Scientist: The target is a DUF4911 domain-containing protein from Bdellovibrionota: MANPSKSTPMNIPNDPTQSILKWIRLRSEDSAFVYTVLEASEGVCAYSTLEHRPGDRHRDIELIVPIGFISEVDRILADLVTQLEGECYVLPESPESKQNS

The starting minibinder is: SNVALMKEVNELIEWANELIEEAEKLGDDELIRMLKRLKKNLQMFLAMAEQISDDDHKAIEVIRKALEIIYDDLMDILEEIKAEEEEKKKKKN

All structures here are predicted, and the binding outcomes are computed from them, not measured.

The first step mutates the binder's second helix with Arg37Leu, Leu38Arg and Met48Val. Arg37 forms salt bridges with the target's Asp30 and Glu85, Leu38 rests on its Glu29, and Met48 on its Thr36. What happens?

Colleague: The variant ranks far worse than the start, with no reliable placement on the target. Removing salt bridges while putting a charge at a packing position could be responsible, but the mutations can't be judged separately.

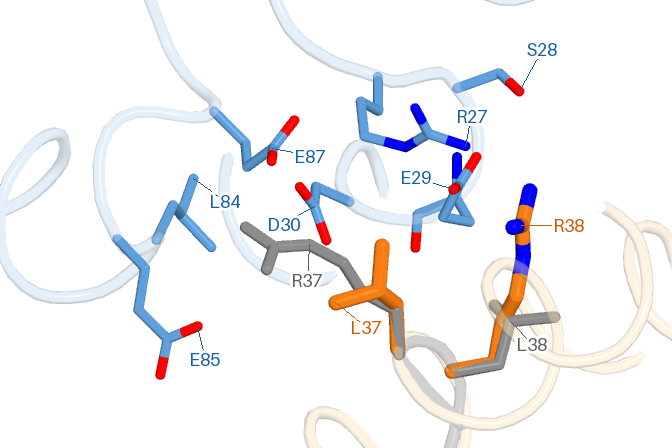
Arg37Leu and Leu38Arg, overlaid on the earlier pose near target Glu29, Asp30 and Glu85, with old side chains gray, new ones orange and target residues blue. Throughout, dashed lines are the polar contacts of just the one model drawn; only those that persist from model to model count as bonds in the text.

Scientist: What about Asn41Arg, also in helix 2? The asparagine hydrogen-bonds to the target's Asp30 and the backbone of Glu29.

Colleague: It is predicted to improve binding greatly and becomes the best design so far. Arg41 gives up those bonds and lies against the target's Phe33. Its long side chain probably covers a hydrophobic ring that asparagine can't reach.

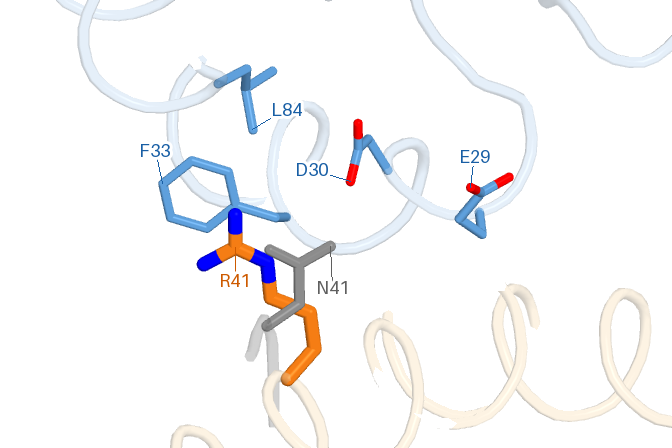
Asn41Arg beside target Glu29, Asp30 and Phe33.

Scientist: From there, Arg41Tyr comes with Asp72Tyr and Asp73Glu in helix 3. Arg41 touches target Phe33, Asp72 has no lasting contact, and Asp73 grazes target Ser28 and Glu29.

Colleague: This ranks better, and all three carry forward. Tyr41 packs against the target's Phe33 and Asp30 and hydrogen-bonds to Asp30. The longer Glu73 meets target Ser28 and forms a salt bridge with Arg59, while Tyr72 makes no stable contact. Either Tyr41 or Glu73 could account for the gain.

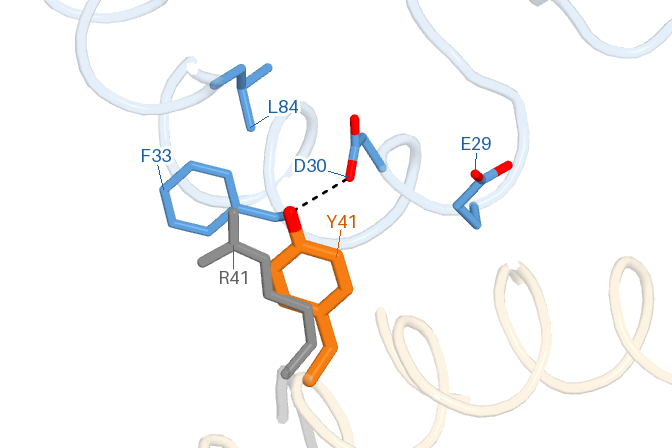
Arg41Tyr with target Asp30 and Phe33.

Scientist: How do Leu38Tyr, Ala66Ile and Glu73Tyr fare? Leu38 sits on target Glu29, Ala66 brushes its Ala32, Tyr35 and Thr36, and Glu73 pairs with its Arg59.

Colleague: Far worse than the best design so far, and the complex is uncertain. Three bulkier side chains may crowd the interface, and tyrosine can't supply the charge at 73.

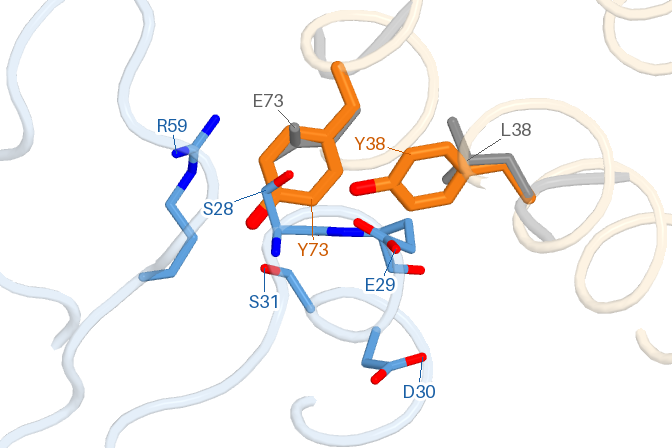
Glu73Tyr and Leu38Tyr overlaid on the earlier pose, near target Ser28, Glu29 and Arg59.

Scientist: Take Val62Pro, Glu73Lys and Glu80Asp, all in helix 3. Val62 contacts the target's Thr36 and Glu39, while Glu73 and Glu80 pair with its Arg59 and Arg57, respectively.

Colleague: They are predicted to impair binding severely, leaving no dependable pose. Proline may distort the helix, lysine may repel target Arg59, and the shorter aspartate may fall short of Arg57.

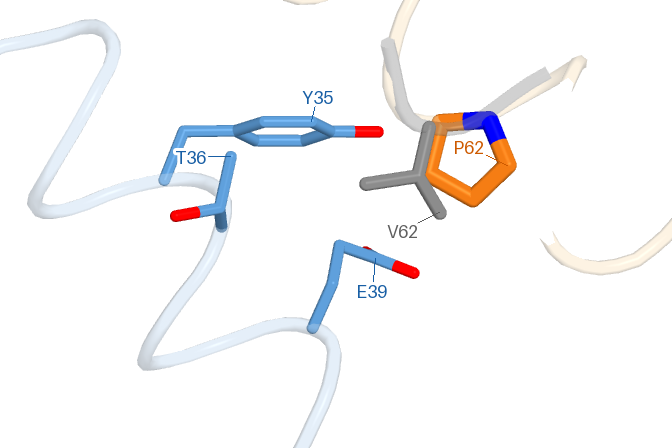
Val62Pro overlaid on the earlier pose, near target Thr36 and Glu39.

Scientist: And Lys65Thr with Ile70Trp? Lys65 lies against the target's Tyr35, and Ile70 against its Ala32.

Colleague: Expect a much weaker binder, again without a convincing placement. Tryptophan may be too large beside target Ala32, though threonine's poor helix-forming tendency could also matter.

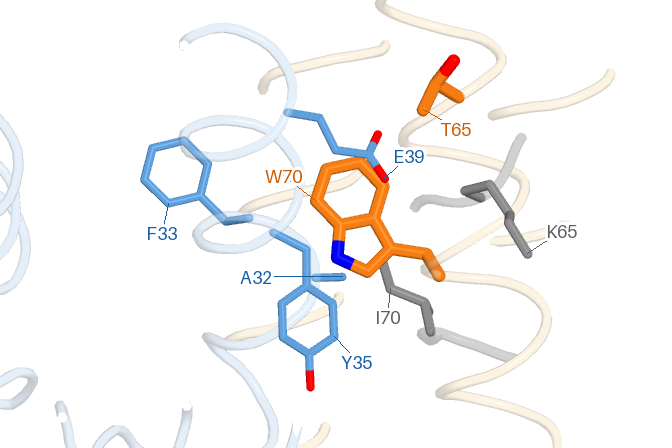
Ile70Trp and Lys65Thr near target Ala32 and Tyr35.

Scientist: What does Tyr41His do alone? The tyrosine hydrogen-bonds to target Asp30 and packs against both it and Phe33.

Colleague: It ranks far worse. Histidine keeps the hydrogen bond and the Phe33 contact but loses the packing against Asp30. Its smaller, more polar ring may cover the site less well, although the contacts hardly explain so large a drop.

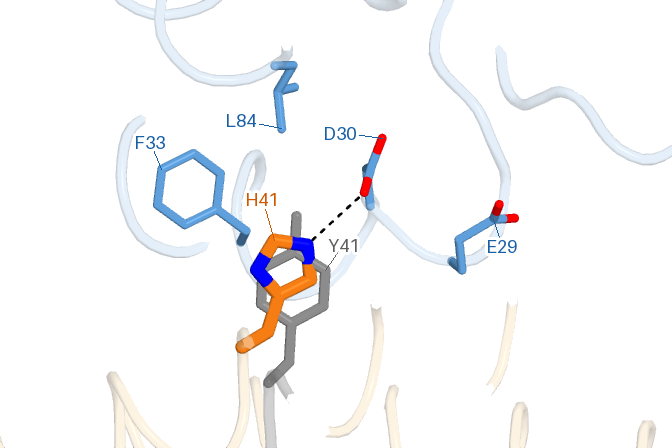
Tyr41His beside target Asp30 and Phe33.

Scientist: Suppose Tyr41His, at that same Asp30 and Phe33 site on the target, is paired with Lys92Asn. Lys92, near the binder's end, has no regular contact.

Colleague: The pair also ranks far below the best design so far. His41 makes the same contacts as before and Asn92 stays clear, so histidine is the likely cause.

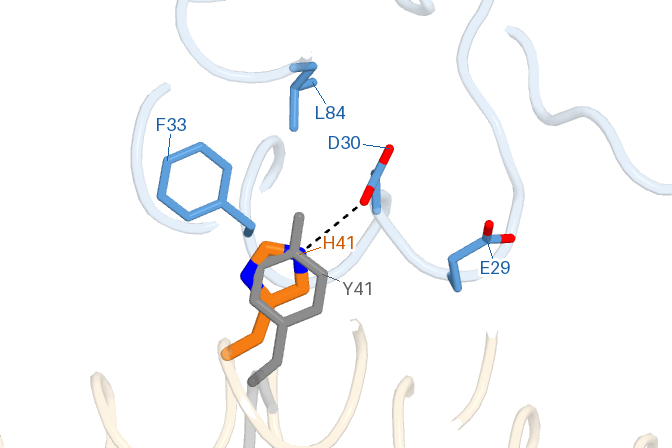
Tyr41His with target Glu29, Asp30 and Phe33.

Scientist: The next step combines Tyr41Asn, Ala59Ile and Val62Ile. Tyr41 spans target Asp30 and Phe33, Ala59 makes no consistent contact, and Val62 touches target Thr36 and Glu39.

Colleague: Predicted binding is greatly impaired. Asn41 bonds to target Asp30 but misses Phe33. Ile62 keeps valine's partners, and Ile59 only skims the target. I suspect the lost ring packing, since asparagine also ranked far below arginine here.

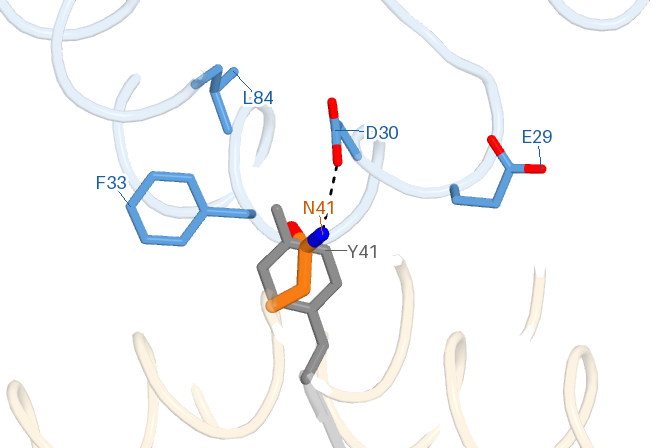
Tyr41Asn near target Asp30 and Phe33.

Scientist: What about Ala66Pro with Glu73Asp? Ala66 lightly touches the target's Ala32, Tyr35 and Thr36, and Glu73 reaches its Ser28 and Arg59.

Colleague: That ranks worse. Pro66 packs against target Ala32 and Tyr35 but may strain the helix. Asp73 loses the salt bridge, probably for lack of reach, and binder Lys58 loses its bridges to target Glu39 and Glu42.

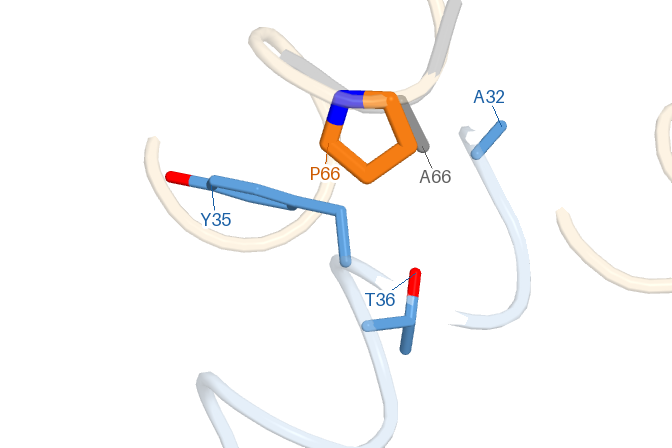
Ala66Pro beside target Ala32, Tyr35 and Thr36.

Scientist: Does Lys65Met matter? The lysine rests against the target's Tyr35.

Colleague: The ranking is essentially unchanged, so Lys65 stays. Methionine keeps that contact and adds target Thr36, which suggests lysine's charge contributes little.

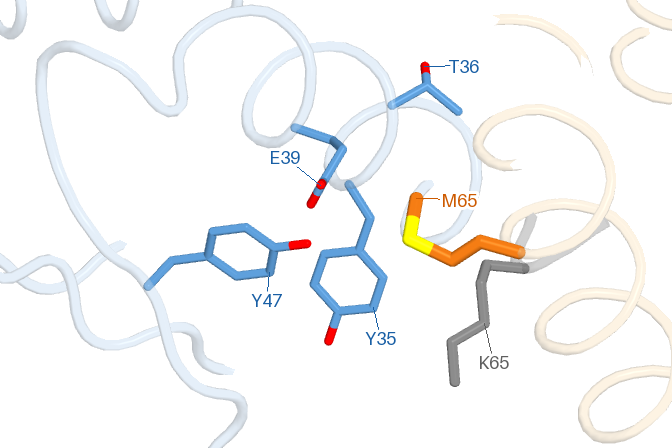
Lys65Met with target Tyr35 and Thr36.

Scientist: Consider Tyr41Thr and Val62Lys, replacing the ring at target Asp30 and Phe33 and the valine at target Thr36 and Glu39.

Colleague: This is expected to be a far weaker binder. Thr41 still touches target Phe33 but loses Asp30. Lys62 leaves target Thr36, gaining a salt bridge with Glu42 and a hydrogen bond to the backbone of Glu39. Those polar gains apparently don't make up for what is lost.

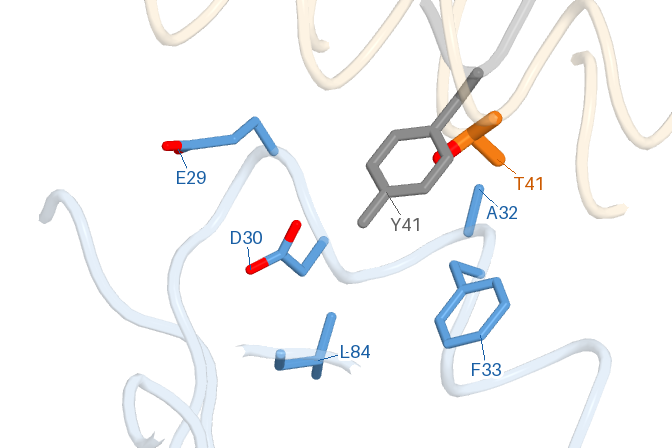
Tyr41Thr near target Asp30 and Phe33.

Scientist: And Val62Glu with Ile70Phe? Val62 meets target Thr36 and Glu39, and Ile70 meets target Ala32.

Colleague: They are predicted to impair binding. Phe70 keeps its partner, while Glu62 loses target Thr36 and sits against Glu39. Repulsion between the glutamates is plausible, as is crowding by the phenylalanine.

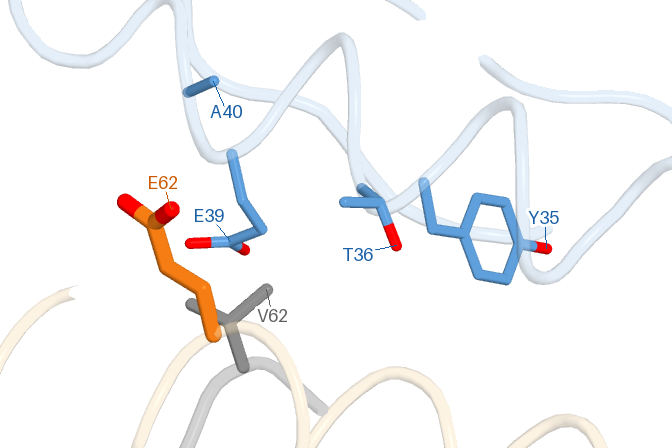
Val62Glu beside target Thr36 and Glu39.

Scientist: What comes of Arg37Asn? The arginine now forms a salt bridge with target Asp30 and packs against Glu29 and the like-charged Arg27.

Colleague: It ranks about level and isn't kept. Asn37 simply hydrogen-bonds to target Glu29. That bond and relief from repulsion may offset the lost salt bridge.

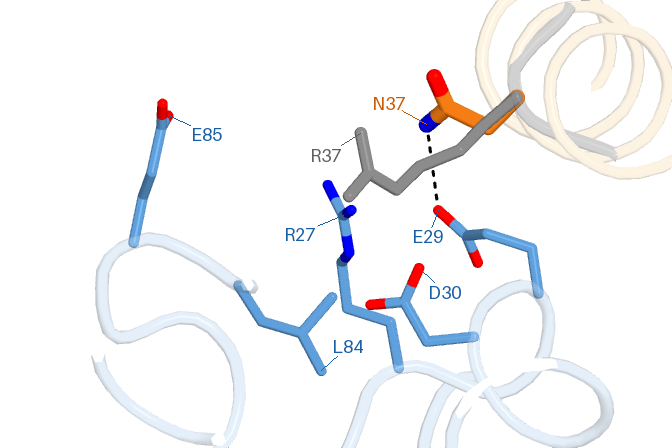
Arg37Asn among target Arg27, Glu29 and Asp30.

Scientist: How about Tyr41Met, exchanging the tyrosine that bonds to target Asp30 and covers Phe33?

Colleague: It ranks worse, though less steeply than histidine. Methionine packs against the target's Glu29, Asp30 and Phe33 without the hydrogen bond. Broad packing seems to supply part of tyrosine's benefit, with its ring or hydroxyl adding the rest.

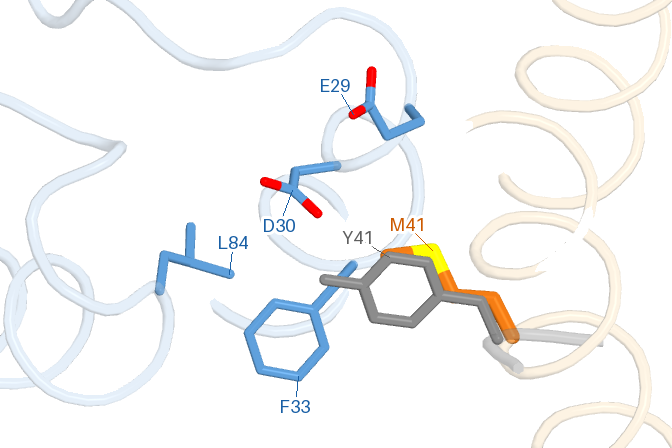
Tyr41Met with target Glu29, Asp30 and Phe33.

Scientist: Now Glu30Ala, Met34Tyr and Glu73Pro. The binder's Glu30 pairs with target Arg57, Met34 lies on target Glu29 and Arg57, and Glu73 pairs with target Arg59.

Colleague: The ranking falls sharply, and no trustworthy pose emerges. Two salt-bridging acids disappear while a ring and a mid-helix proline arrive, and any of these could contribute.

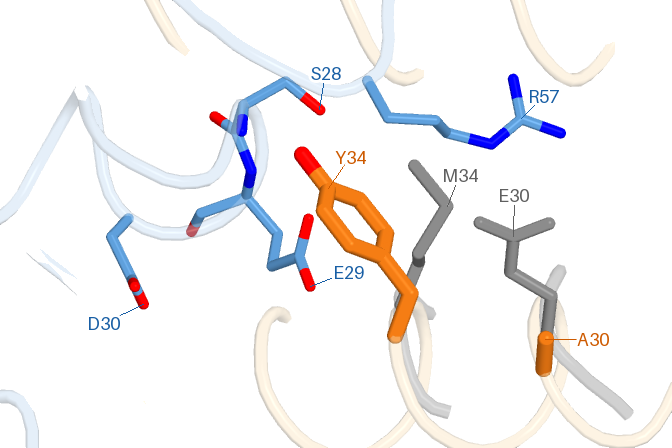
Met34Tyr and Glu30Ala overlaid on the earlier pose, near target Glu29 and Arg57.

Scientist: What about Ile69Leu in helix 3? The isoleucine contacts the target's Ser31, Ala32 and Tyr35.

Colleague: Predicted binding holds steady, and Ile69 stays. Leucine loses target Ser31 but keeps the other two, so the exact branching seems unimportant.

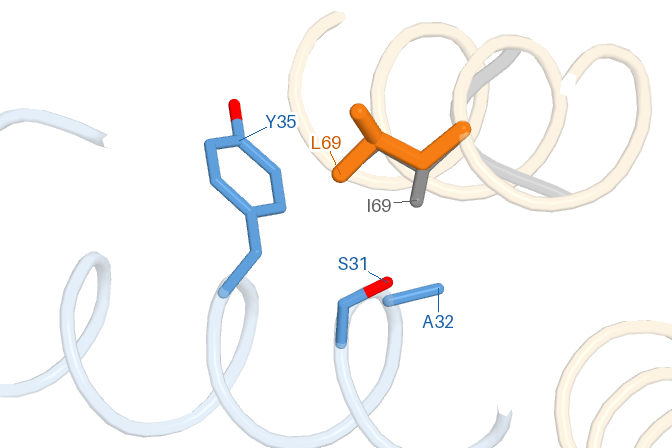
Ile69Leu beside target Ser31, Ala32 and Tyr35.

Scientist: And Lys65Leu with Ile69Gln? Both original residues touch target Tyr35, and Ile69 also touches Ser31 and Ala32.

Colleague: They tie, roughly, with the best design so far and aren't kept. Leu65 only brushes target Glu39, while Gln69 retains all of isoleucine's partners and hydrogen-bonds to Ser31. This patch seems to tolerate a polar side chain that still packs.

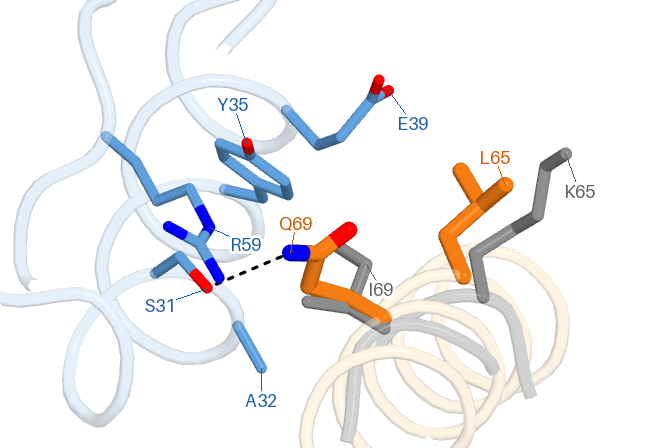
Ile69Gln and Lys65Leu near target Ser31, Ala32, Tyr35 and Glu39.

Scientist: What happens with Trp15Phe and Asp76Gln? Trp15, in helix 1, has no persistent target contact, and Asp76, in helix 3, forms a salt bridge with target Arg59.

Colleague: The result is expected to be a stronger binder, and both are kept. Phe15 stays off the interface, and Gln76 only grazes target His52 and Arg59. However, binder Tyr72 now packs against target His52 and hydrogen-bonds to it. That may explain the gain, but neither mutation can be credited alone.

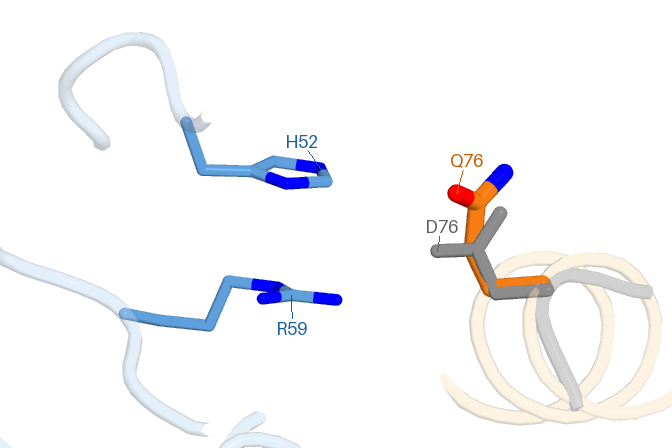
Asp76Gln near target His52 and Arg59.

Scientist: Which design is best overall?

Colleague: That one, which ranks far better than the start and has a confidently predicted interface. It carries Trp15Phe, Asn41Tyr, Asp72Tyr, Asp73Glu and Asp76Gln.

Its sequence is: SNVALMKEVNELIEFANELIEEAEKLGDDELIRMLKRLKKYLQMFLAMAEQISDDDHKAIEVIRKALEIIYYELMQILEEIKAEEEEKKKKKN

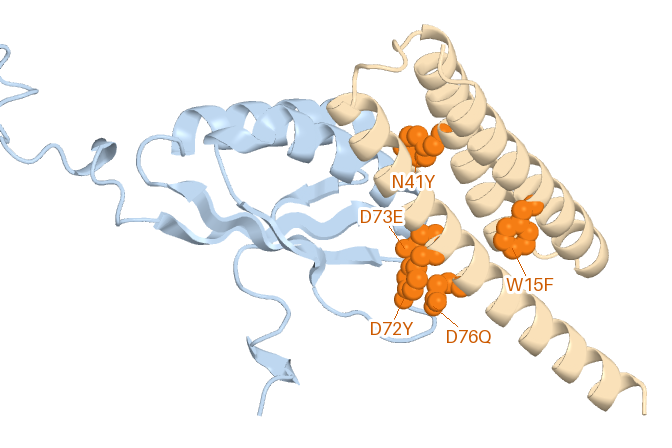
The final complex, with the target pale blue, the binder pale orange and side chains that differ from the start as orange spheres.

Scientist: So what does this target want from a binder?

Colleague: The predictions favor a large side chain at binder position 41 covering target Phe33, preferably tyrosine, which also bonds to Asp30. Around it, the binder's Met44, Phe45, Val62, Ile69 and Ile70 pack along the target helix from Ser31 to Glu39, while Met34 and Leu38 rest on target Glu29.

The favored design also matches charges: binder Glu30 and Glu80 face target Arg57, Glu73 faces Arg59, and Lys58 faces Glu39 and Glu42. Binder Tyr72 adds a contact with target His52. Positions 37, 65 and 69 accept some substitutions with little predicted change.

Avoid histidine or short side chains at 41. Helix prolines, charges at 62, bulky rings at 38 or 70 and replacements for Glu73 also look unfavorable, though each appears only alongside other mutations.